The target is a bacterial DUF115 domain-containing protein.

Target sequence: MGHNVVALITKQKPIKEKLEFIEMPNFVEKGFYIIPLNACHSIYLEKKWGIYLEEDEEYFGGLGNIIYLKTIEKIAIEIGITDYALIGTDYFGGIGSQAAKVYKNSKQITIKNAKNYDENCLVGVDINSTLRAIGVIKERNKDEFDTINLSHYRCFEKYYEKYEKYCEE

Starting nanobody, numbered sequentially along the chain: EVQLVESGGGQVETGGSLRLSCQASGSTSTIFRMAWFRQRPGKEREFVATIGVVIGFTTYGSSVKGRFTISRDNAKSTVYLQMNSLKPEDTAVYYCYAMTYDSESWGQGTQVTVSS

Here is the predicted structure of the unmutated complex.
């Protein structure tokens, strides 16, 4: 089964009016907010906010959903979250990869003993380590990913269809 | 609810070319990714190539990069695999794959045989 997501995961309640203004959905699972990101929507926001991107600007994500970290970090500020995991998956047909990063007080931090990933644009550590860092406590016989039902959120493309035009160049 | 029908398989000599086609039908507007996989004799199914529907971003398995090209025709809901410089180790059943917003679909497969 496929899983193709770039999302912010946080215990902090995002500012509802800010999410509505930039037209971003969110979902709640076991007290955690899942805030999906989309490459085409991020291009729209970059234009809207006049974000200056340098030639070597760092980005994050999987095939067809690659987003500049600078833009992701500005989204987090706008919606009022400071402590969050940035997760990415690119799984299809039984193959793929993952990566994640974690932020505390709006600063990216490192996690000791986490498994590293560096495949395509998915660079970071394992998702479960970042979920633990933001406070996910595993249920019996589940990892952190399954505990907050992330396996149920396989892609978010349908929520961002109106922004597809920003990718067509 | 998405159906995939492959065509274009067959027998070809080493160094030859084949073009596979995969036509999607049903709820095709929800497809955001299409791909080709293959299963070689005695091996597990392996990734060959993928293409995004919106951005058209492509990625290839290491064993076929530079020889195979995935492409699509948006108007026909069809994905192609152009296979050049074929080798005997490319002999496999080739499967079309589509990923939709809430499911995935596989074609029935088409046999490609590359003779020495």
């Amino acid at each position: 089964m496929g899983h193709n997501v770039v999302a912010l995961i946080t215990k902090q309640k995002p500012i509802k009016e800010k999410l509505e203004f930039i037209e971003m959905p969110n979902f709640v699972e076991k007290g955690f907010y899942i805030i999906p990101l989309n490459a085409c929507h991020s291009i729209y926001l970059e234009k809207k906010w006049g974000i200056y991107l340098e030639e070597d600007e760092e980005y994050f994500g999987g095939l067809g959903n690659i987003i500049y970290l600078k833009t992701i970090e500005k989204i987090a500020i706008e919606i009022g979250i400071t402590d969050y995991a940035l997760i990415g998956t690119d799984y299809f047909g039984g193959i793929g990869s993952q990566a994640a990063k974690v932020y505390k007080n709006s600063k990216q931090i490192t996690i000791k003993n986490a498994k590293n990933y560096d495949e395509n644009c998915l660079v970071g550590v394992d998702i479960n380590s970042t979920l633990r860092a933001i406070g996910v406590i595993k249920e019996r016989n589940k990892d952190e990913f399954d505990t907050i039902n992330l396996s149920h959120y396989r892609c978010f493309e349908k929520y961002y269809e109106k922004y597809e035009k920003y990718c067509e160049e | 609810e998405v159906q995939l029908v492959e065509s274009g398989g067959g027998q070809v000599e080493t160094g030859g070319s084949l073009r596979l086609s995969c036509q999607a039908s049903g709820s095709t507007s929800t497809i955001f990714r299409m791909a080709w996989f293959r299963q070689r004799p005695g091996k597990e199914r392996e990734f060959v190539a993928t293409i995004g529907v919106v951005i058209g971003f492509t990625t290839y398995g290491s064993s076929v990069k530079g020889r195979f090209t995935i492409s699509r025709d948006n108007a026909k809901s069809t994905v192609y695999l152009q296979m050049n410089s074929l080798k005997p180790e490319d002999t496999a059943v080739y499967y079309c794959y589509a990923m939709t917003y809430d499911s995935e679909s596989w074609g029935q497969g088409t046999q490609v045989t590359v003779s020495s």

Nothing here was tested in a lab: all structures and changes in binding are computed.

## Round 1: Thr50 to Met

The binder's Thr50, in CDR2, rested against the target's Leu63 and Phe92. Replacing it with Met was predicted to impair binding. The variant could not be placed reliably on the target, perhaps because the longer side chain lacked room.

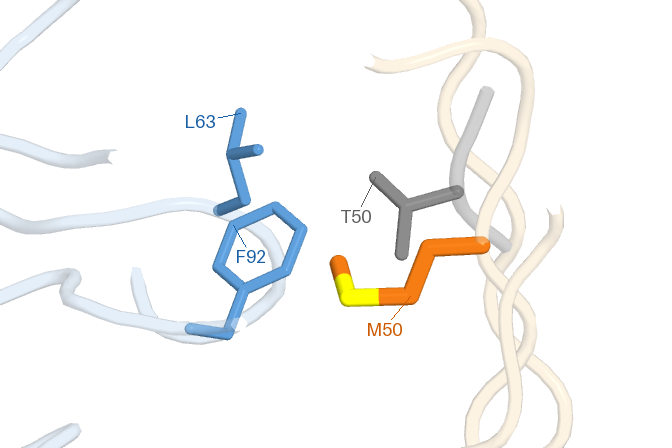
Thr50 to Met beside Leu63 and Phe92, with the old side chain gray, the new one orange and target residues blue. In every panel, a dashed line is a polar contact in that particular model; only those that persist from model to model count as bonds in the text.

## Round 2: Arg33 to Lys

In CDR1, Arg33 formed a salt bridge with the target's Asp90 and touched Leu63 and Phe92. With Lys there, computed binding went down sharply, and the binding mode became uncertain. Lys kept the charge, so Arg's reach and flat, hydrogen-bonding tip probably mattered too.

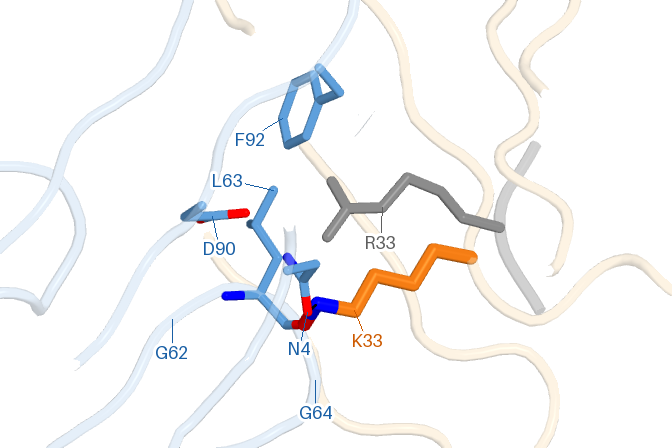
Arg33 to Lys, with target residues including Leu63, Asp90 and Phe92.

## Round 3: Arg33 to Glu

Glu reversed the charge of the same Arg33, the partner of the target's Asp90. This variant was predicted to bind far more weakly. No dependable pose emerged, but an acid facing Asp90 would likely turn attraction into repulsion.

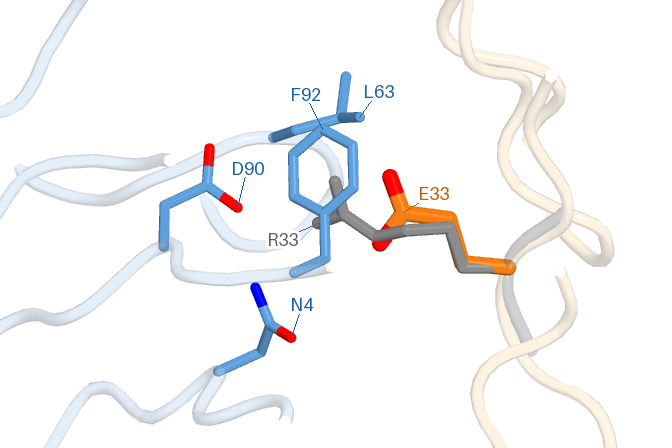
Arg33 to Glu, overlaid on the earlier pose near the target's Asn4, Leu63, Asp90 and Phe92.

## Round 4: Tyr101 to Leu

Tyr101 in CDR3 lay against the target's Cys155, Glu157, Lys158 and Glu161, hydrogen-bonding to the last. Leu lowered computed binding. Its placement was unclear, though a purely greasy side chain without a hydroxyl seemed a poor match for such a charged patch.

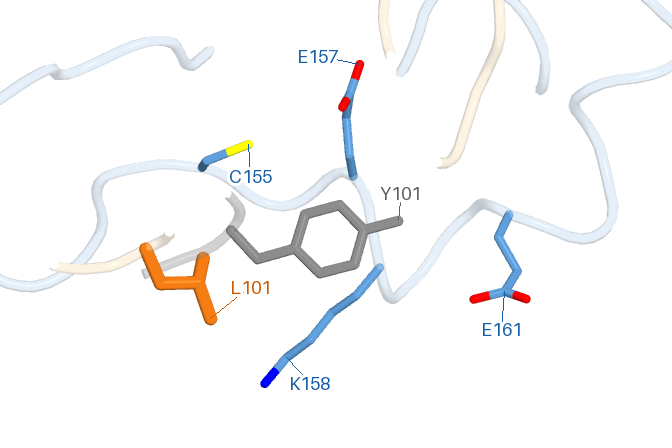
Tyr101 to Leu beside the target's Cys155, Glu157, Lys158 and Glu161.

## Round 5: Tyr97 to Asn

At the base of CDR3, Tyr97 covered the target's Phe92 and Gly93. Substituting Asn was predicted to impair binding severely. The complex could not be modelled with confidence; presumably a small amide could not replace the broad ring.

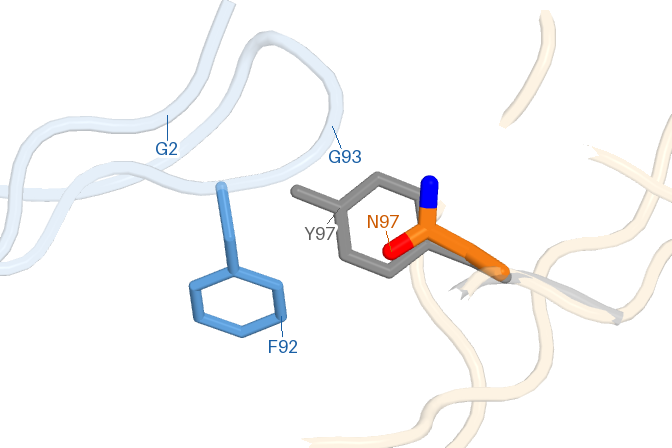
Tyr97 to Asn, overlaid on the earlier pose near the target's Gly2, Phe92 and Gly93.

## Round 6: Ile55 to Leu

Ile55 in CDR2, which touched the target's Gly64 and Cys167, became its isomer Leu. Computed binding went down steeply, leaving no trustworthy pose. Ile branches at the beta carbon, next to the backbone, and Leu farther out, so shape may have been the problem.

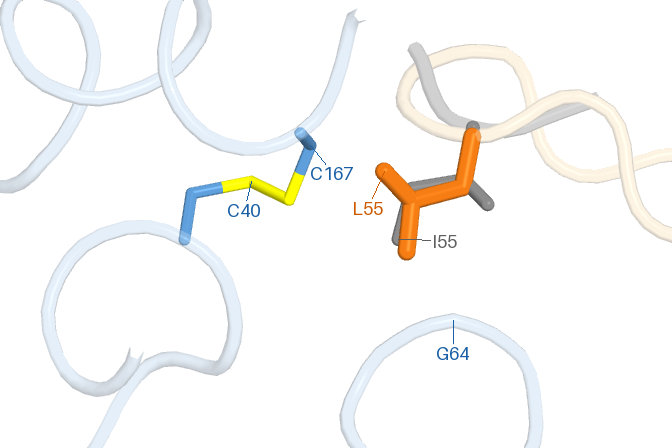
Ile55 to Leu, overlaid on the earlier pose near the target's Cys40, Gly64 and Cys167.

## Round 7: Gly52 to Arg

Gly52 in CDR2 had no consistent contact with the target. With Arg in its place, the nanobody was predicted to bind more tightly and became the best design so far. Arg52 hydrogen-bonded to the backbone of the target's Leu63 and Gly64, leaned on Gly64 and formed a salt bridge with Glu157. It probably helped by filling unused space with a side chain able to bond to that loop.

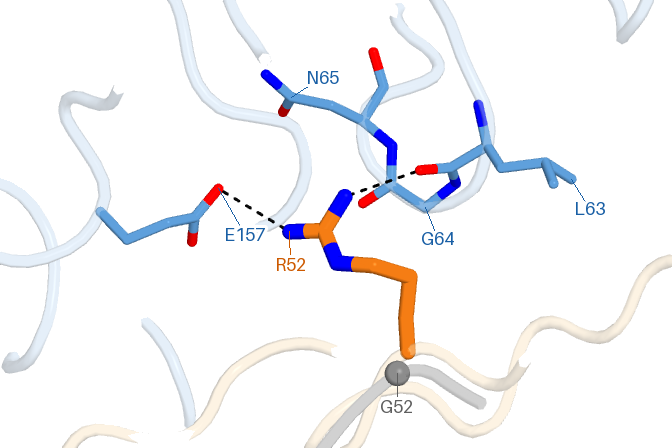
Gly52 to Arg among the target's Leu63, Gly64, Asn65 and Glu157.

## Round 8: Glu104 to Ile

In the design now carrying Arg52, Glu104 of CDR3 touched the target's Met1 and hydrogen-bonded to the backbone of Gly2. Ile was predicted to impair binding greatly. The pose was unresolved, but losing a polar hold on the target's N-terminus was a plausible cause.

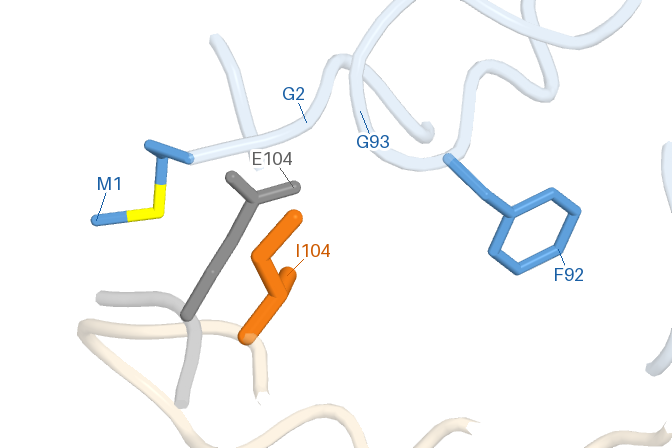
Glu104 to Ile near the target's Met1, Gly2, Phe92 and Gly93.

## Round 9: Thr50 to Ile

Thr50, by now touching only the target's Phe92, was changed to Ile. Computed binding fell. Ile50 reached both Leu63 and Phe92, and the binder's Arg33, Arg45 and Phe47 gained contacts. However, Arg33 lost its hydrogen bond to the target's Asn4 and its contact with Phe92, while the binder's Phe32 also left Asn4. As with Met, extra bulk may have crowded the site.

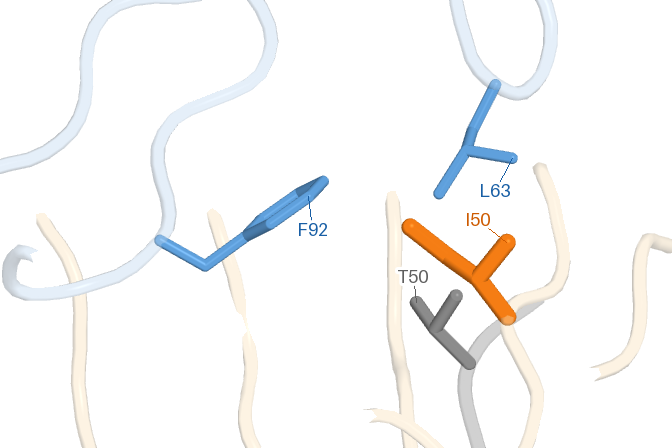
Thr50 to Ile beside the target's Leu63 and Phe92.

## Round 10: Phe32 to His

Phe32 in CDR1 sat against the target's Asn4, Cys155 and Glu157. The His variant was predicted to bind more weakly. His32 kept Cys155 and Glu157 but lost Asn4, and neighboring Arg33 traded its hydrogen bond to Asn4 for one to the Leu63 backbone. The smaller, more polar ring apparently filled this spot less well.

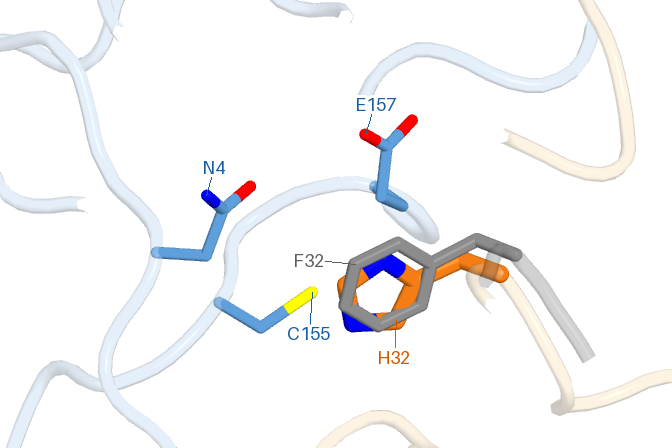
Phe32 to His with the target's Asn4, Cys155 and Glu157.

## Round 11: Thr59 to Asp

Thr59 in CDR2 touched the target's Leu63. Changing it to Asp was predicted to improve binding, and the substitution joined Arg52 in the best design so far. Asp59 still touched Leu63, while the binder's Arg52 lost its hydrogen bond to the Gly64 backbone. These contacts did not explain the gain.

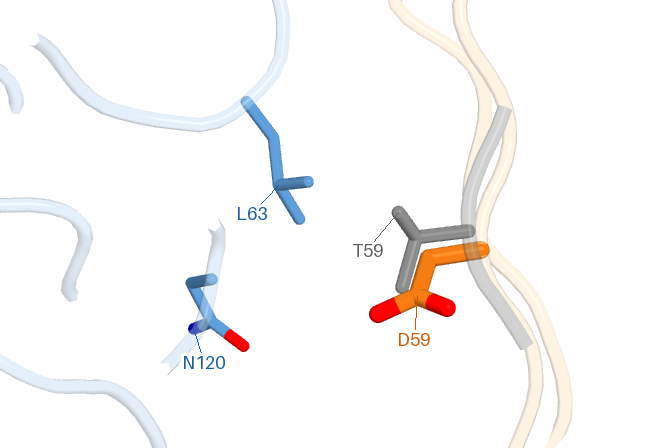
Thr59 to Asp near the target's Leu63 and Asn120.

## Round 12: Thr100 to Ile

Thr100 in CDR3 only grazed the target's Cys155. With Ile, computed binding went down. Ile100 made no lasting contact, and although Arg52 regained its bond to Gly64, the binder's Met99, Tyr101 and Glu104 lost packing against Phe92, Glu161 and Met1, respectively. The substitution may have shifted the whole loop.

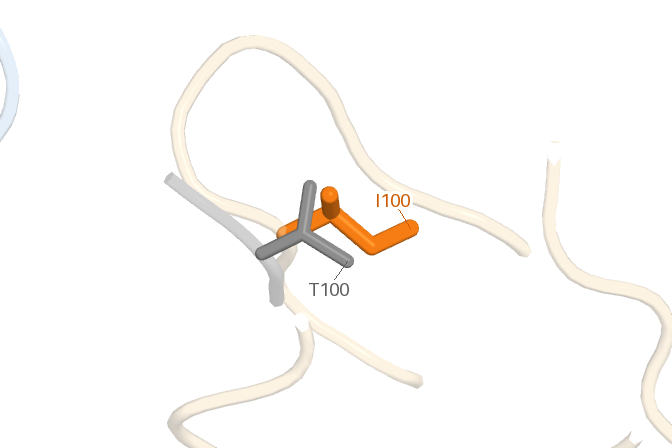
Thr100 to Ile, with no target residue near enough to draw.

## Round 13: Tyr101 to Phe

Phe removed just the hydroxyl from Tyr101, which was hydrogen-bonded to the target's Glu161. This was predicted to impair binding. Phe101 retained Cys155 and Lys158 but lost Glu157 and Glu161, and the binder's Met99 moved from Phe92 to Asn4. Together with the Leu result, this suggested that the hydroxyl anchored the ring.

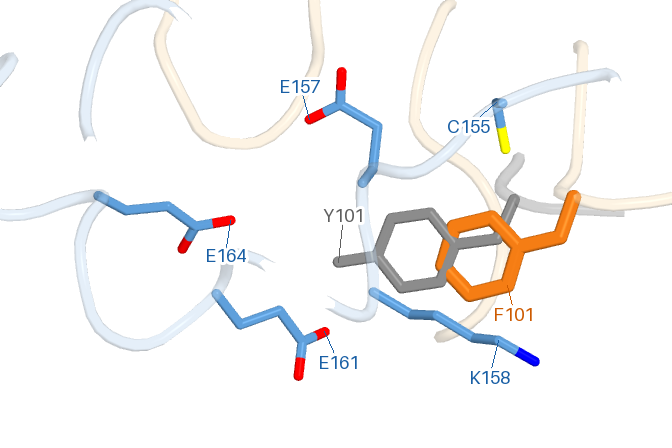
Tyr101 to Phe with the target's Cys155, Glu157, Lys158, Glu161 and Glu164.

## Round 14: Ile55 to Thr

Ile55, now touching the target's Cys40 as well as Gly64 and Cys167, was replaced by Thr. Computed binding went up, so Thr55 was carried forward with Arg52 and Asp59. It kept Gly64 and Cys167 but gave up Cys40, and Arg52 stopped packing against Leu63. Lost contacts offered no obvious explanation, but Thr, unlike Leu, preserved the beta branch, and its smaller size may have fitted better.

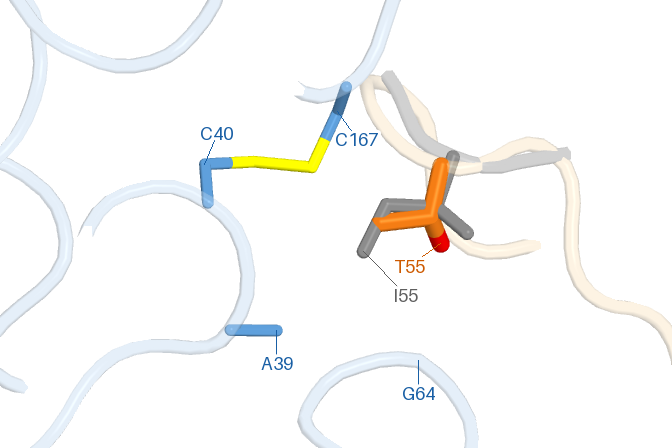
Ile55 to Thr near the target's Ala39, Cys40, Gly64 and Cys167.

## Round 15: Phe57 to Tyr

Phe57 in CDR2 lay across the target's Leu63, Gly64 and Ile66. Tyr left computed binding essentially unchanged and was not kept. The new ring lost Ile66, while the binder's Thr55 gained a hydrogen bond to the Gly64 backbone, changes that may have offset each other.

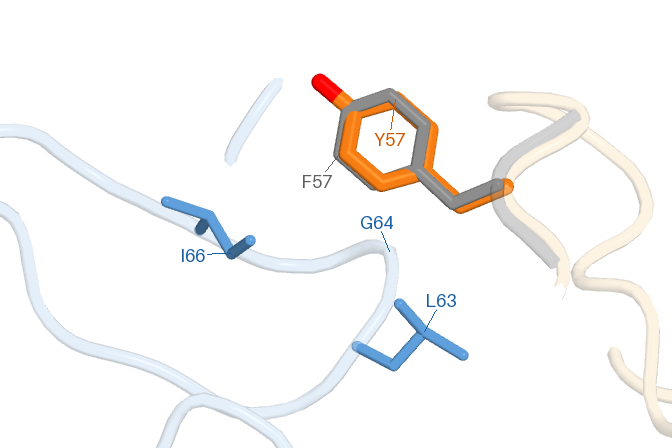
Phe57 to Tyr beside the target's Leu63, Gly64 and Ile66.

## Round 16: Arg52 to Asn

Arg52 touched the target's Gly64, hydrogen-bonded to the Leu63 backbone and paired with Glu157. The Asn variant was predicted to bind about as tightly, and Arg stayed. Asn52 touched Gly64 and bonded to its backbone, and the binder's Thr50 picked up Leu63. The salt bridge thus appeared dispensable, with a grip on the loop's backbone probably counting for more.

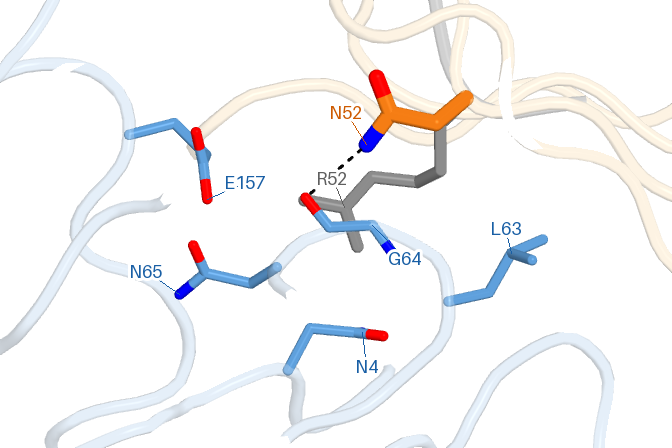
Arg52 to Asn with the target's Asn4, Leu63, Gly64, Asn65 and Glu157.

## Round 17: Met99 to Tyr

Met99 in CDR3 nestled against the target's Gly2 and Phe92. Tyr was predicted to impair binding. It hydrogen-bonded to the backbone of Gly2 and His3 and touched Gly2 and Asn4, while the binder's Glu104 gained a bond to the Gly93 backbone. But contact with Phe92 disappeared, and the new bonds may not have repaid that loss.

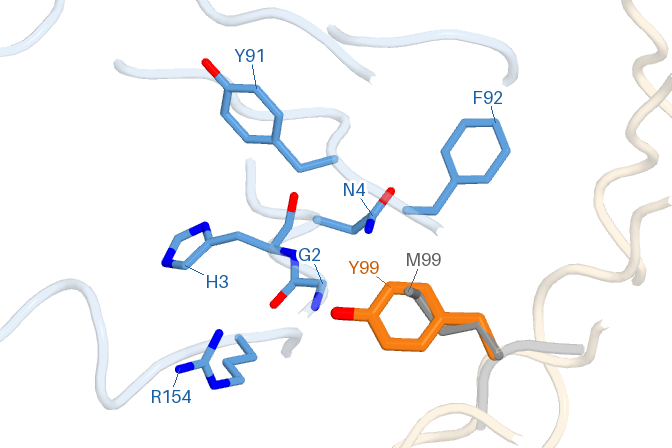
Met99 to Tyr among target residues including Gly2, His3, Asn4 and Phe92.

## What this target wants from a binder

The best design overall combined Gly52 to Arg, Ile55 to Thr and Thr59 to Asp. It had a confidently modelled interface and was predicted to bind far more tightly than the starting nanobody.

Final sequence: EVQLVESGGGQVETGGSLRLSCQASGSTSTIFRMAWFRQRPGKEREFVATIRVVTGFTDYGSSVKGRFTISRDNAKSTVYLQMNSLKPEDTAVYYCYAMTYDSESWGQGTQVTVSS

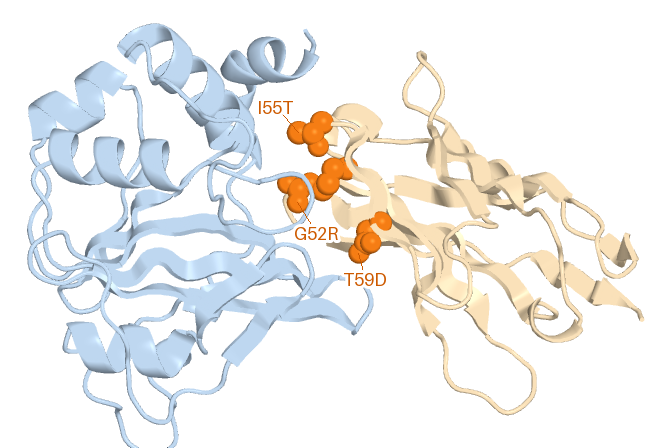
The final complex, with the target pale blue, the binder pale orange and the substituted side chains as orange spheres.

The predictions favored covering the target's Phe92, Gly93 and Ile95 with aromatic and hydrophobic side chains. The binder's Tyr97 and Met99 did this alongside the untested framework residues Phe37, Phe47 and Trp106. Around that patch, they favored Arg33 facing Asp90, Phe32 against Asn4, Tyr101 with its hydroxyl at Glu161, and Glu104 at the target's N-terminus.

Along the target's Leu63 and Gly64 loop, the preference was for a backbone hydrogen-bond partner at binder position 52 (Arg or Asn), a small beta-branched Thr at 55 and an aromatic ring at 57. Asp was favored at 59, for unclear reasons.

The predictions argued against enlarging the binder's Thr50 or Thr100, shrinking Tyr97, or swapping polar anchors for hydrophobic residues. Even look-alike substitutions, such as Arg33 to Lys and Ile55 to Leu, were predicted to be costly, and extra contacts did not help when established ones were lost.